A lone tyrosine stands among the leucines, isoleucines and phenylalanines that line a helical site on the target, a DUF2383 domain-containing protein from Pseudomonadota. The starting design, an 83-residue minibinder, meets this site with its first and third helices.

Target: MADADDILNARRTELETIDQAIMGEVIGVAQAIGDLRKALDALDGHLDEREFESAAALGYQDIASAFIFLQRTLGGLQSAEHNRHEFISSIAEQLQCAHEDAEPLVTARLQCLEPKQALNGEELAASKARLQQRLDEMIG

Starting design: SIYILLEAIDVYKQIALYLYKAAKKLNKNKSGITKEDIKETFKEGREAIKKAIDDGDDEKALEILKEIGDYLQDLYDKFFLNN

Co-folded model of the target and the binder:
Amino acid sequence: MADADDILNARRTELETIDQAIMGEVIGVAQAIGDLRKALDALDGHLDEREFESAAALGYQDIASAFIFLQRTLGGLQSAEHNRHEFISSIAEQLQCAHEDAEPLVTARLQCLEPKQALNGEELAASKARLQQRLDEMIG
Amino acid sequence: SIYILLEAIDVYKQIALYLYKAAKKLNKNKSGITKEDIKETFKEGREAIKKAIDDGDDEKALEILKEIGDYLQDLYDKFFLNN
Repeated sequence: MADADDILNARRTELETIDQAIMGEVIGVAQAIGDLRKALDALDGHLDEREFESAAALGYQDIASAFIFLQRTLGGLQSAEHNRHEFISSIAEQLQCAHEDAEPLVTARLQCLEPKQALNGEELAASKARLQQRLDEMIG
Repeated sequence: SIYILLEAIDVYKQIALYLYKAAKKLNKNKSGITKEDIKETFKEGREAIKKAIDDGDDEKALEILKEIGDYLQDLYDKFFLNN
């Protein structure tokens, strides 16, 4: 049986790719949510106005387009999470153990591999701050 | 974090309630779907998503959110595209 550390180290690039894909999709989802909320707030402010009925045909296309975009970004996140699931299953096969036994071994490696911002920590902090700001805008 | 999915379903709920209000104002809700039906669907979905995330089952949480997104698409279609 191969050593679990040796197997995970040999596949570290796949781990990093999966982690980066999930992080990127979460950011995209947060952006799509924020954009859709802004569009909804703009239209909701006109619900009681006389002009809403004539503007509604135009506004519904904007809402439909934004909804489709959010569905697409959530689909991207679903694909990224499925890829992580398949990776864990592949590791479990190499270790000859159940998926649920391999999952914490993989997760510990992802938690131990901070998103590498090889250039500087300021870029990582800025990226995290932008994500938090988008989340705050969607909630507040 | 994956808890962003709770924000997503909250936005989906806002869309659904907006669509309901617009459909009523334009006299397009011929489906019989009530505001209470919509609220209950989103409450159940939100609880299920939160439980899945709390259990560490992120893939299940995304499947539930996809199902709620499909429900929202059906509402839009019923109110505005299927006459």

All structures and shifts in binding described here are computed, not measured. Each round alters the incumbent, the best design so far, and is judged against it.

## Round 1: positions 4, 63 and 73

The combination p.Ile4Met + p.Glu63His + p.Gln73Asn is predicted to bind more weakly. In the incumbent, Ile4 packs against target Val29, Ala30 and Ile33, Gln73 grazes target Phe67, and Glu63 has no steady partner. The variant cannot be placed with confidence, and no single change can be blamed.

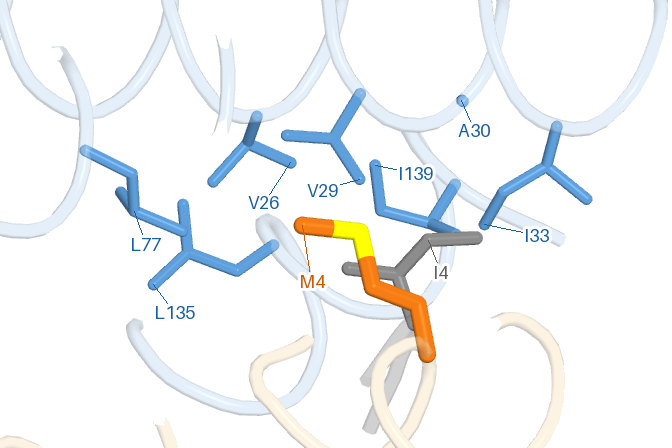
The p.Ile4Met change near target Val29, Ala30 and Ile33, with the old side chain gray, the new one orange and target residues blue. The close-ups each come from a single predicted structure, whose polar contacts are dashed; the text follows the consensus of the predictions, so the two can differ.

## Round 2: position 12

With p.Tyr12Phe, predicted affinity decreases sharply. Tyr12 rests against target Phe67 and Leu70, whereas the variant has no reliable pose. Only a hydroxyl is removed, which suggests that it matters, although no hydrogen bond to the target explains why.

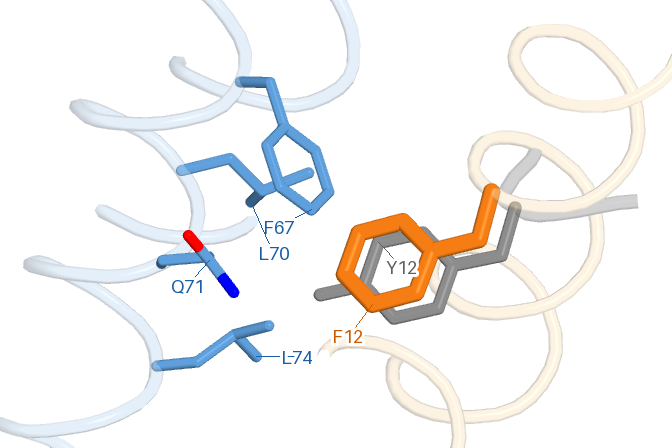
The p.Tyr12Phe change beside target Phe67 and Leu70.

## Round 3: position 15

The change p.Ile15His is predicted to stabilize the complex greatly. Isoleucine touches target Leu36 and Leu40; histidine keeps Leu40, reaches Ile63 and Phe67, and hydrogen-bonds to the site's tyrosine, Tyr60. A ring that can both pack and pair with a hydroxyl probably suits this oily patch with a polar edge. Binder Gln14 also gains packing on target Leu40 and a hydrogen bond to Asp41. This variant becomes the incumbent.

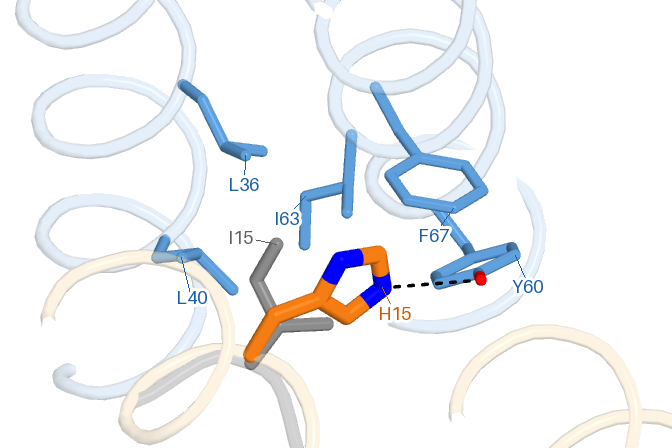
The p.Ile15His change among target Leu40, Tyr60, Ile63 and Phe67, with the old binder laid onto the new pose.

## Round 4: positions 3, 6 and 15

Together, p.Tyr3Ile + p.Leu6Glu + p.His15Tyr are predicted to bind far more weakly. Tyr15 packs on target Leu40, Leu43 and Ile63 but lacks histidine's contacts with Phe67 and Tyr60. Ile3 finds target Lys116, while position 6 still has no steady partner. The pose shifts, and despite new contacts elsewhere, binder Ile4 and Ala8 lose target Ile33. The larger ring may be responsible, but it is not tested alone.

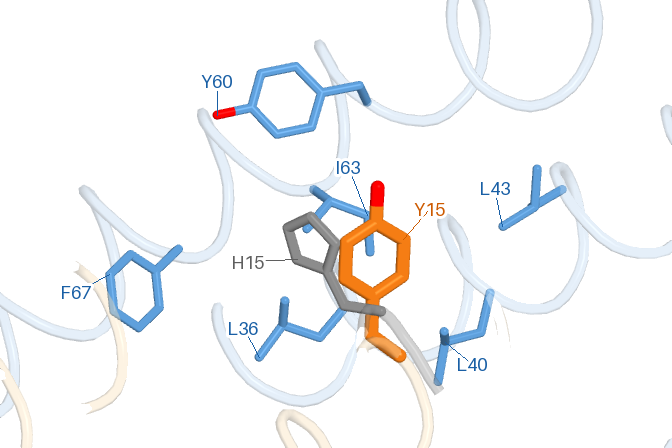
The p.His15Tyr change among target Leu40, Leu43, Tyr60, Ile63 and Phe67.

## Round 5: position 22

Predicted affinity is essentially unchanged by p.Ala22Gly. Glycine barely reaches target Phe52, on which alanine packs. Binder Lys25 also loses Phe52 and Leu26 loses target Glu53, but Tyr18 gains Phe52, perhaps compensating. The incumbent stays.

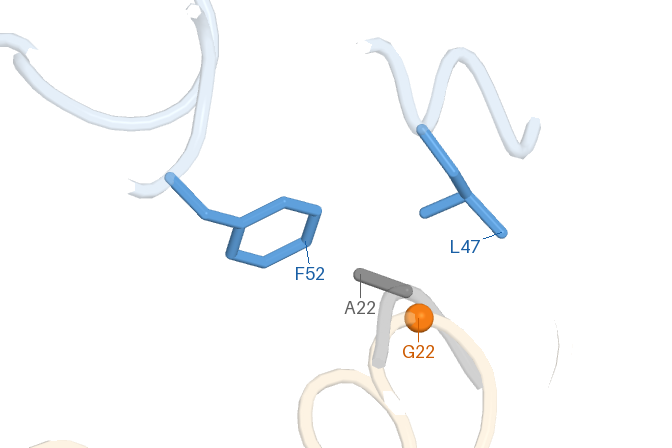
The p.Ala22Gly change near target Leu47 and Phe52.

## Round 6: position 76

The change p.Tyr76Leu is predicted to destabilize the complex. Both side chains pack on target Tyr60, so the contacts alone do not explain the loss. A purely aliphatic group may be a poorer partner for that ring and its hydroxyl.

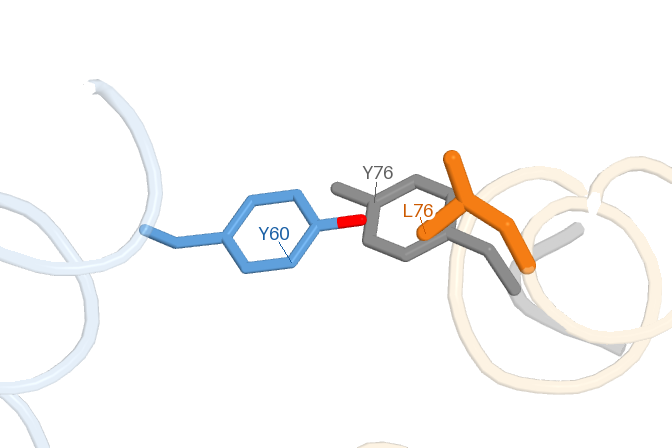
The p.Tyr76Leu change beside target Tyr60.

## Round 7: position 26

With p.Leu26Met, predicted binding holds steady. Methionine covers target Phe52 and Glu53 as leucine does, so either nonpolar chain seems adequate. Leucine is kept.

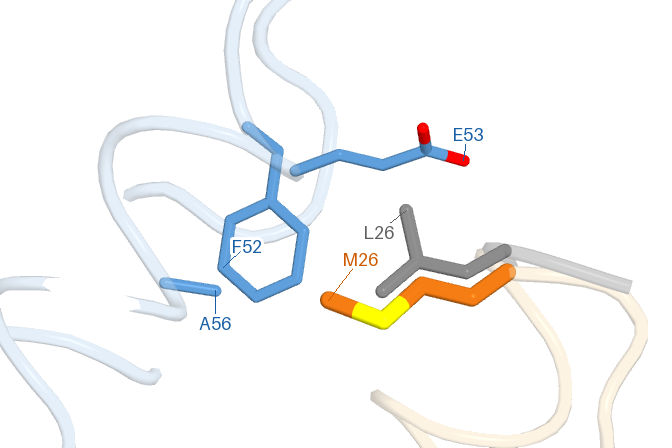
The p.Leu26Met change beside target Phe52 and Glu53.

## Round 8: position 12

The p.Tyr12Ile variant is predicted to bind much more weakly. Tyrosine's packing on target Phe67 and Leu70 gives way to an uncertain pose. Since phenylalanine also fares badly, hydrophobicity alone appears insufficient here.

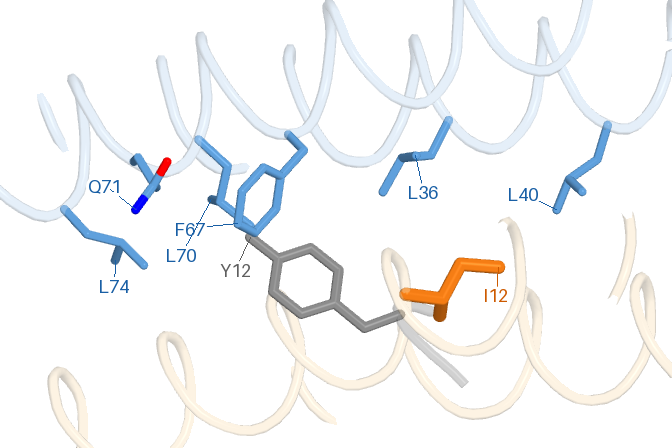
The p.Tyr12Ile change near target Phe67, Leu70 and Leu74.

## Round 9: position 39

The change p.Lys39Arg leaves predicted affinity about level. It preserves a positive charge on the binder's second helix, where neither residue steadily touches the target. It is not adopted.

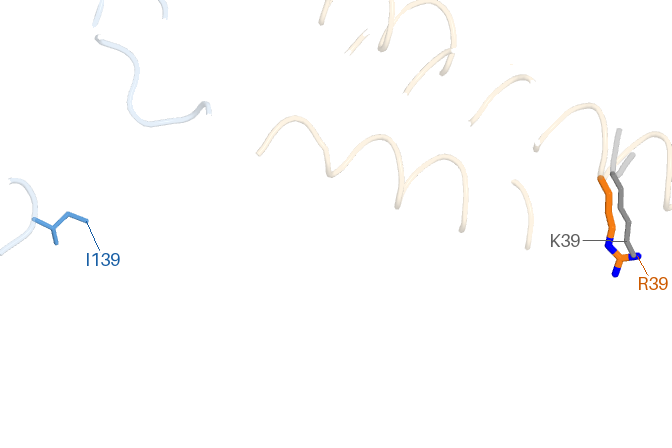
The p.Lys39Arg change, shown with target Ile139.

## Round 10: position 63

For p.Glu63Met, the predicted stability of the complex hardly moves. Glutamate only brushes target Gln78 and methionine has no lasting contact, so this charge probably contributes little. Glutamate remains.

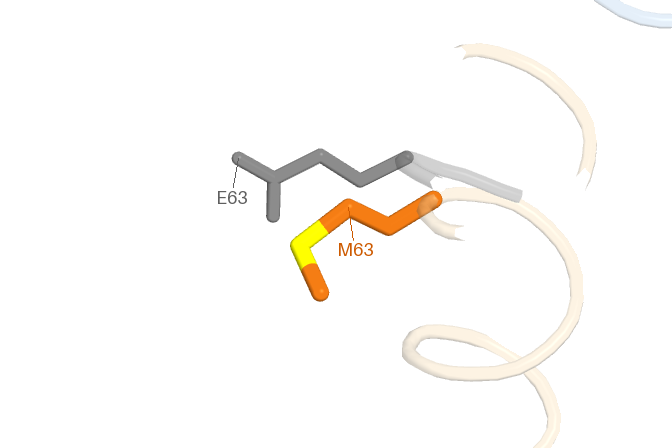
The p.Glu63Met change, with no target residue close enough to be drawn.

## Round 11: position 8

Predicted affinity decreases steeply with p.Ala8Ile. Alanine sits against target Ile33, and the isoleucine variant has no trustworthy pose. A plausible reading is that the helices approach too closely here to admit a branched side chain.

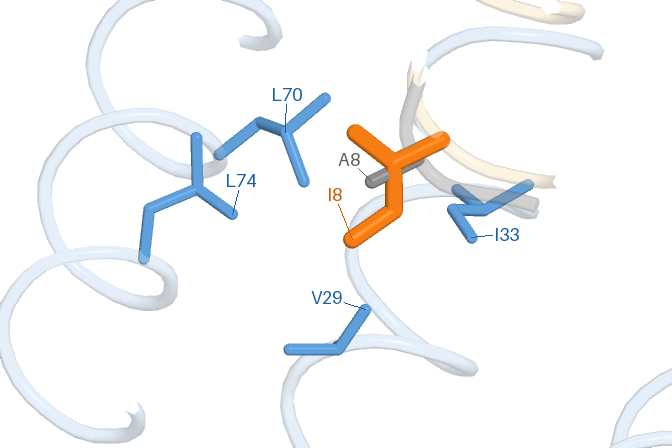
The p.Ala8Ile change among target Val29, Ile33, Leu70 and Leu74.

## Round 12: position 62

The p.Leu62Phe variant is predicted to bind more tightly. Leucine packs on target Leu77, Gln78 and Glu81, and phenylalanine on the first two. Elsewhere, binder Ala8 gains target Leu74, while binder Glu59 loses its hydrogen bond to target His82. The broad ring may cover this surface better, though the contacts do not establish that. Phe62 joins the incumbent.

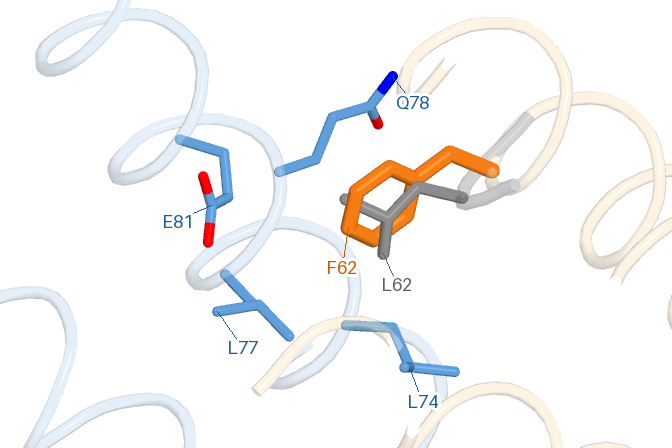
The p.Leu62Phe change beside target Leu77, Gln78 and Glu81.

## Round 13: position 22

No appreciable shift in predicted affinity follows p.Ala22Met. Methionine packs on target Phe52 just as alanine does. With glycine also tolerated, size seems to matter little here, and alanine stays.

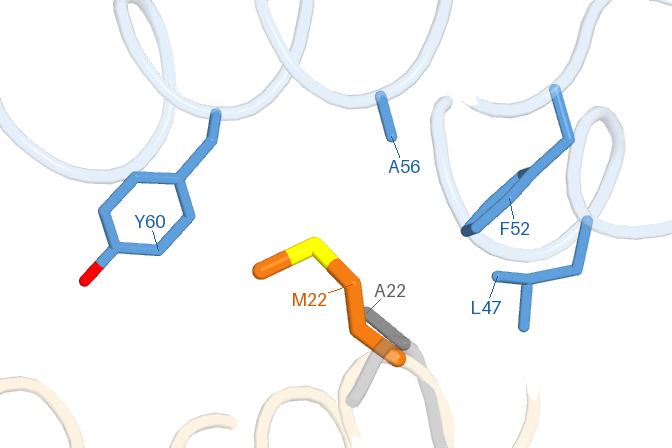
The p.Ala22Met change near target Leu47, Phe52 and Tyr60.

## Round 14: position 65

With p.Leu65Phe, predicted affinity decreases. Both residues contact target Leu74, leaving the cause unclear. The rigid ring finds no additional partner and may fit the space less comfortably.

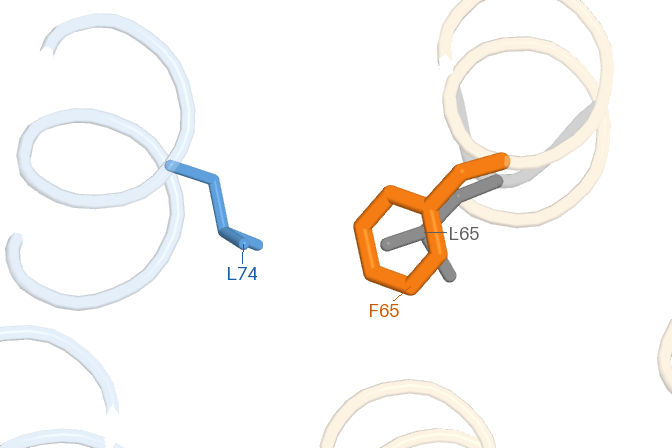
The p.Leu65Phe change beside target Leu74.

## Round 15: position 76

The p.Tyr76His variant is predicted to bind about as tightly as the incumbent. Histidine keeps the packing on target Tyr60 and adds a hydrogen bond to it, but binder His15 loses its own bond to Tyr60, and binder Leu19 its packing there. These gains and losses may cancel, and tyrosine is retained.

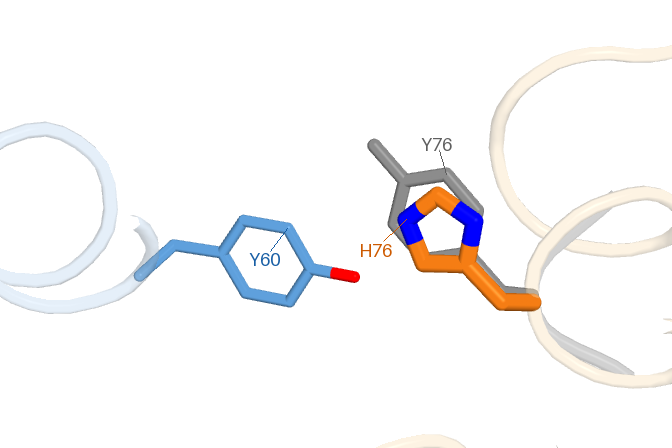
The p.Tyr76His change beside target Tyr60.

## Round 16: position 5

The change p.Leu5Ile is neutral for predicted binding. Leucine only skims target Leu74 and Leu77, and isoleucine makes no steady contact. Binder Ala8 also loses target Ile33, at no evident cost. The incumbent stands.

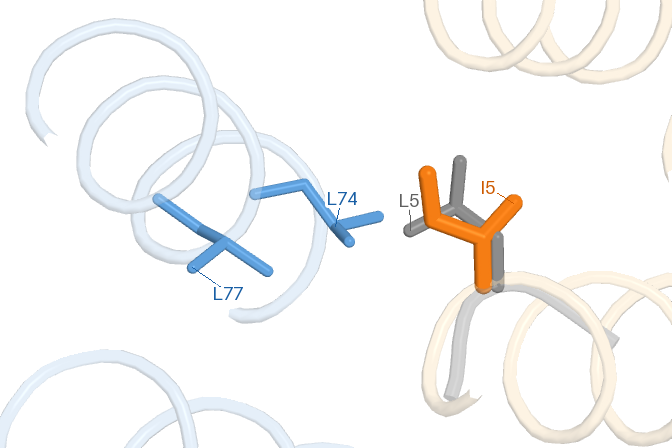
The p.Leu5Ile change near target Leu74 and Leu77.

## Round 17: positions 1, 59 and 72

The set p.Ser1Leu + p.Glu59Gln + p.Leu72Met is predicted to destabilize the complex severely. Ser1 hydrogen-bonds to target Glu81 and, through backbone, to Glu114, whereas leucine merely grazes Leu77 and Glu81. Gln59 retains glutamate's hydrogen bond to target Gln78 and adds one to its backbone, and Met72 packs on target Phe67 as leucine does. The lost bonds at the binder's tip are a likely cause, but no variant isolates them.

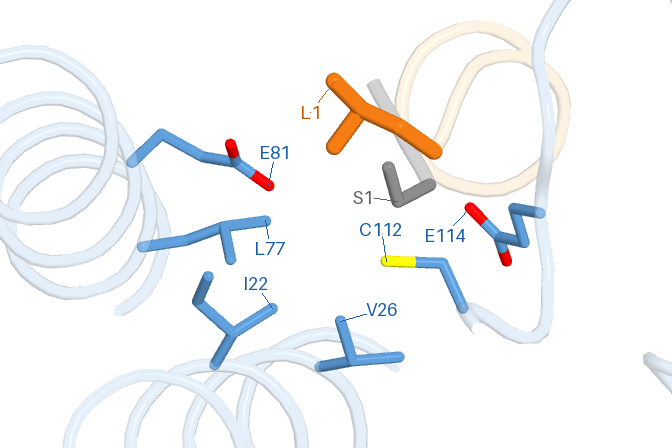
The p.Ser1Leu change near target Leu77, Glu81 and Glu114.

## Round 18: positions 18, 58 and 76

With p.Tyr18Val + p.Asp58Lys + p.Tyr76Asn, predicted affinity increases. Val18 keeps target Leu40 and Leu43 but gives up tyrosine's contacts with Asp44, Leu47, Phe52 and Ile63. Asp58 pairs with target Arg84 while lying near the like charge of Glu81. Lysine reverses this, packing on Glu81 and forming a salt bridge with it, at the price of nearness to Arg84. Asn76 packs on target Tyr60 and hydrogen-bonds to it, while binder His15 loses its bond there.

Elsewhere, binder Lys21 gains a salt bridge with target Asp48, binder Phe80 gains target Tyr60, and binder Ala22 moves from target Phe52 to Leu47. The credit cannot be divided among the three changes, and all are carried forward.

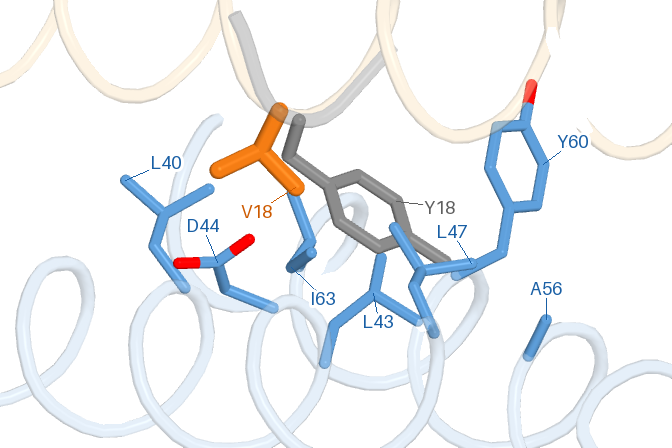
The p.Tyr18Val change near target Leu40, Leu43, Asp44, Leu47 and Ile63.

## What the target asks of a binder

The best design overall carries p.Ile15His + p.Tyr18Val + p.Asp58Lys + p.Leu62Phe + p.Tyr76Asn. It has a confidently modelled interface and is predicted to bind far more tightly than the start.

Final design: SIYILLEAIDVYKQHALVLYKAAKKLNKNKSGITKEDIKETFKEGREAIKKAIDDGDKEKAFEILKEIGDYLQDLNDKFFLNN

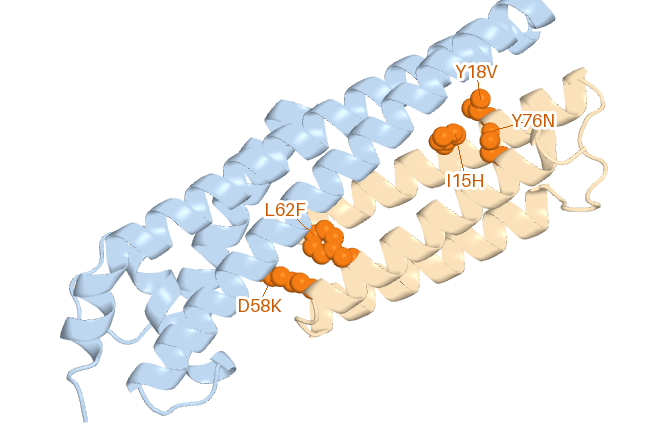
The final complex, with the target pale blue, the binder pale orange and side chains that differ from the start as orange spheres.

On the binder's first helix, the predictions favor a small residue at 8, tyrosine at 12 against target Phe67 and Leu70, and histidine at 15 among target Leu40, Ile63 and Phe67. Histidine's bond to Tyr60 is absent from the final model, so its shape may matter more than that bond. Binder Ile4 and Val11 cover the nonpolar patch around target Ile33, while binder Gln14 and Lys21 answer the acidic row of target Asp41, Asp44 and Asp48.

On the third helix, they favor phenylalanine at 62 over target Leu77 and Gln78, leucine at 65 against target Leu74, and a side chain with a polar group at 76 beside target Tyr60. Val18, Lys58 and Asn76 are supported only as a set. Binder positions 5, 22, 26, 39 and 63 tolerate the single changes tried.

The predictions argue against added bulk at 8 or 65, replacing Tyr12, and leucine at 76. Less certainly, they discourage tyrosine at 15 and giving up the hydrogen bonds of Ser1.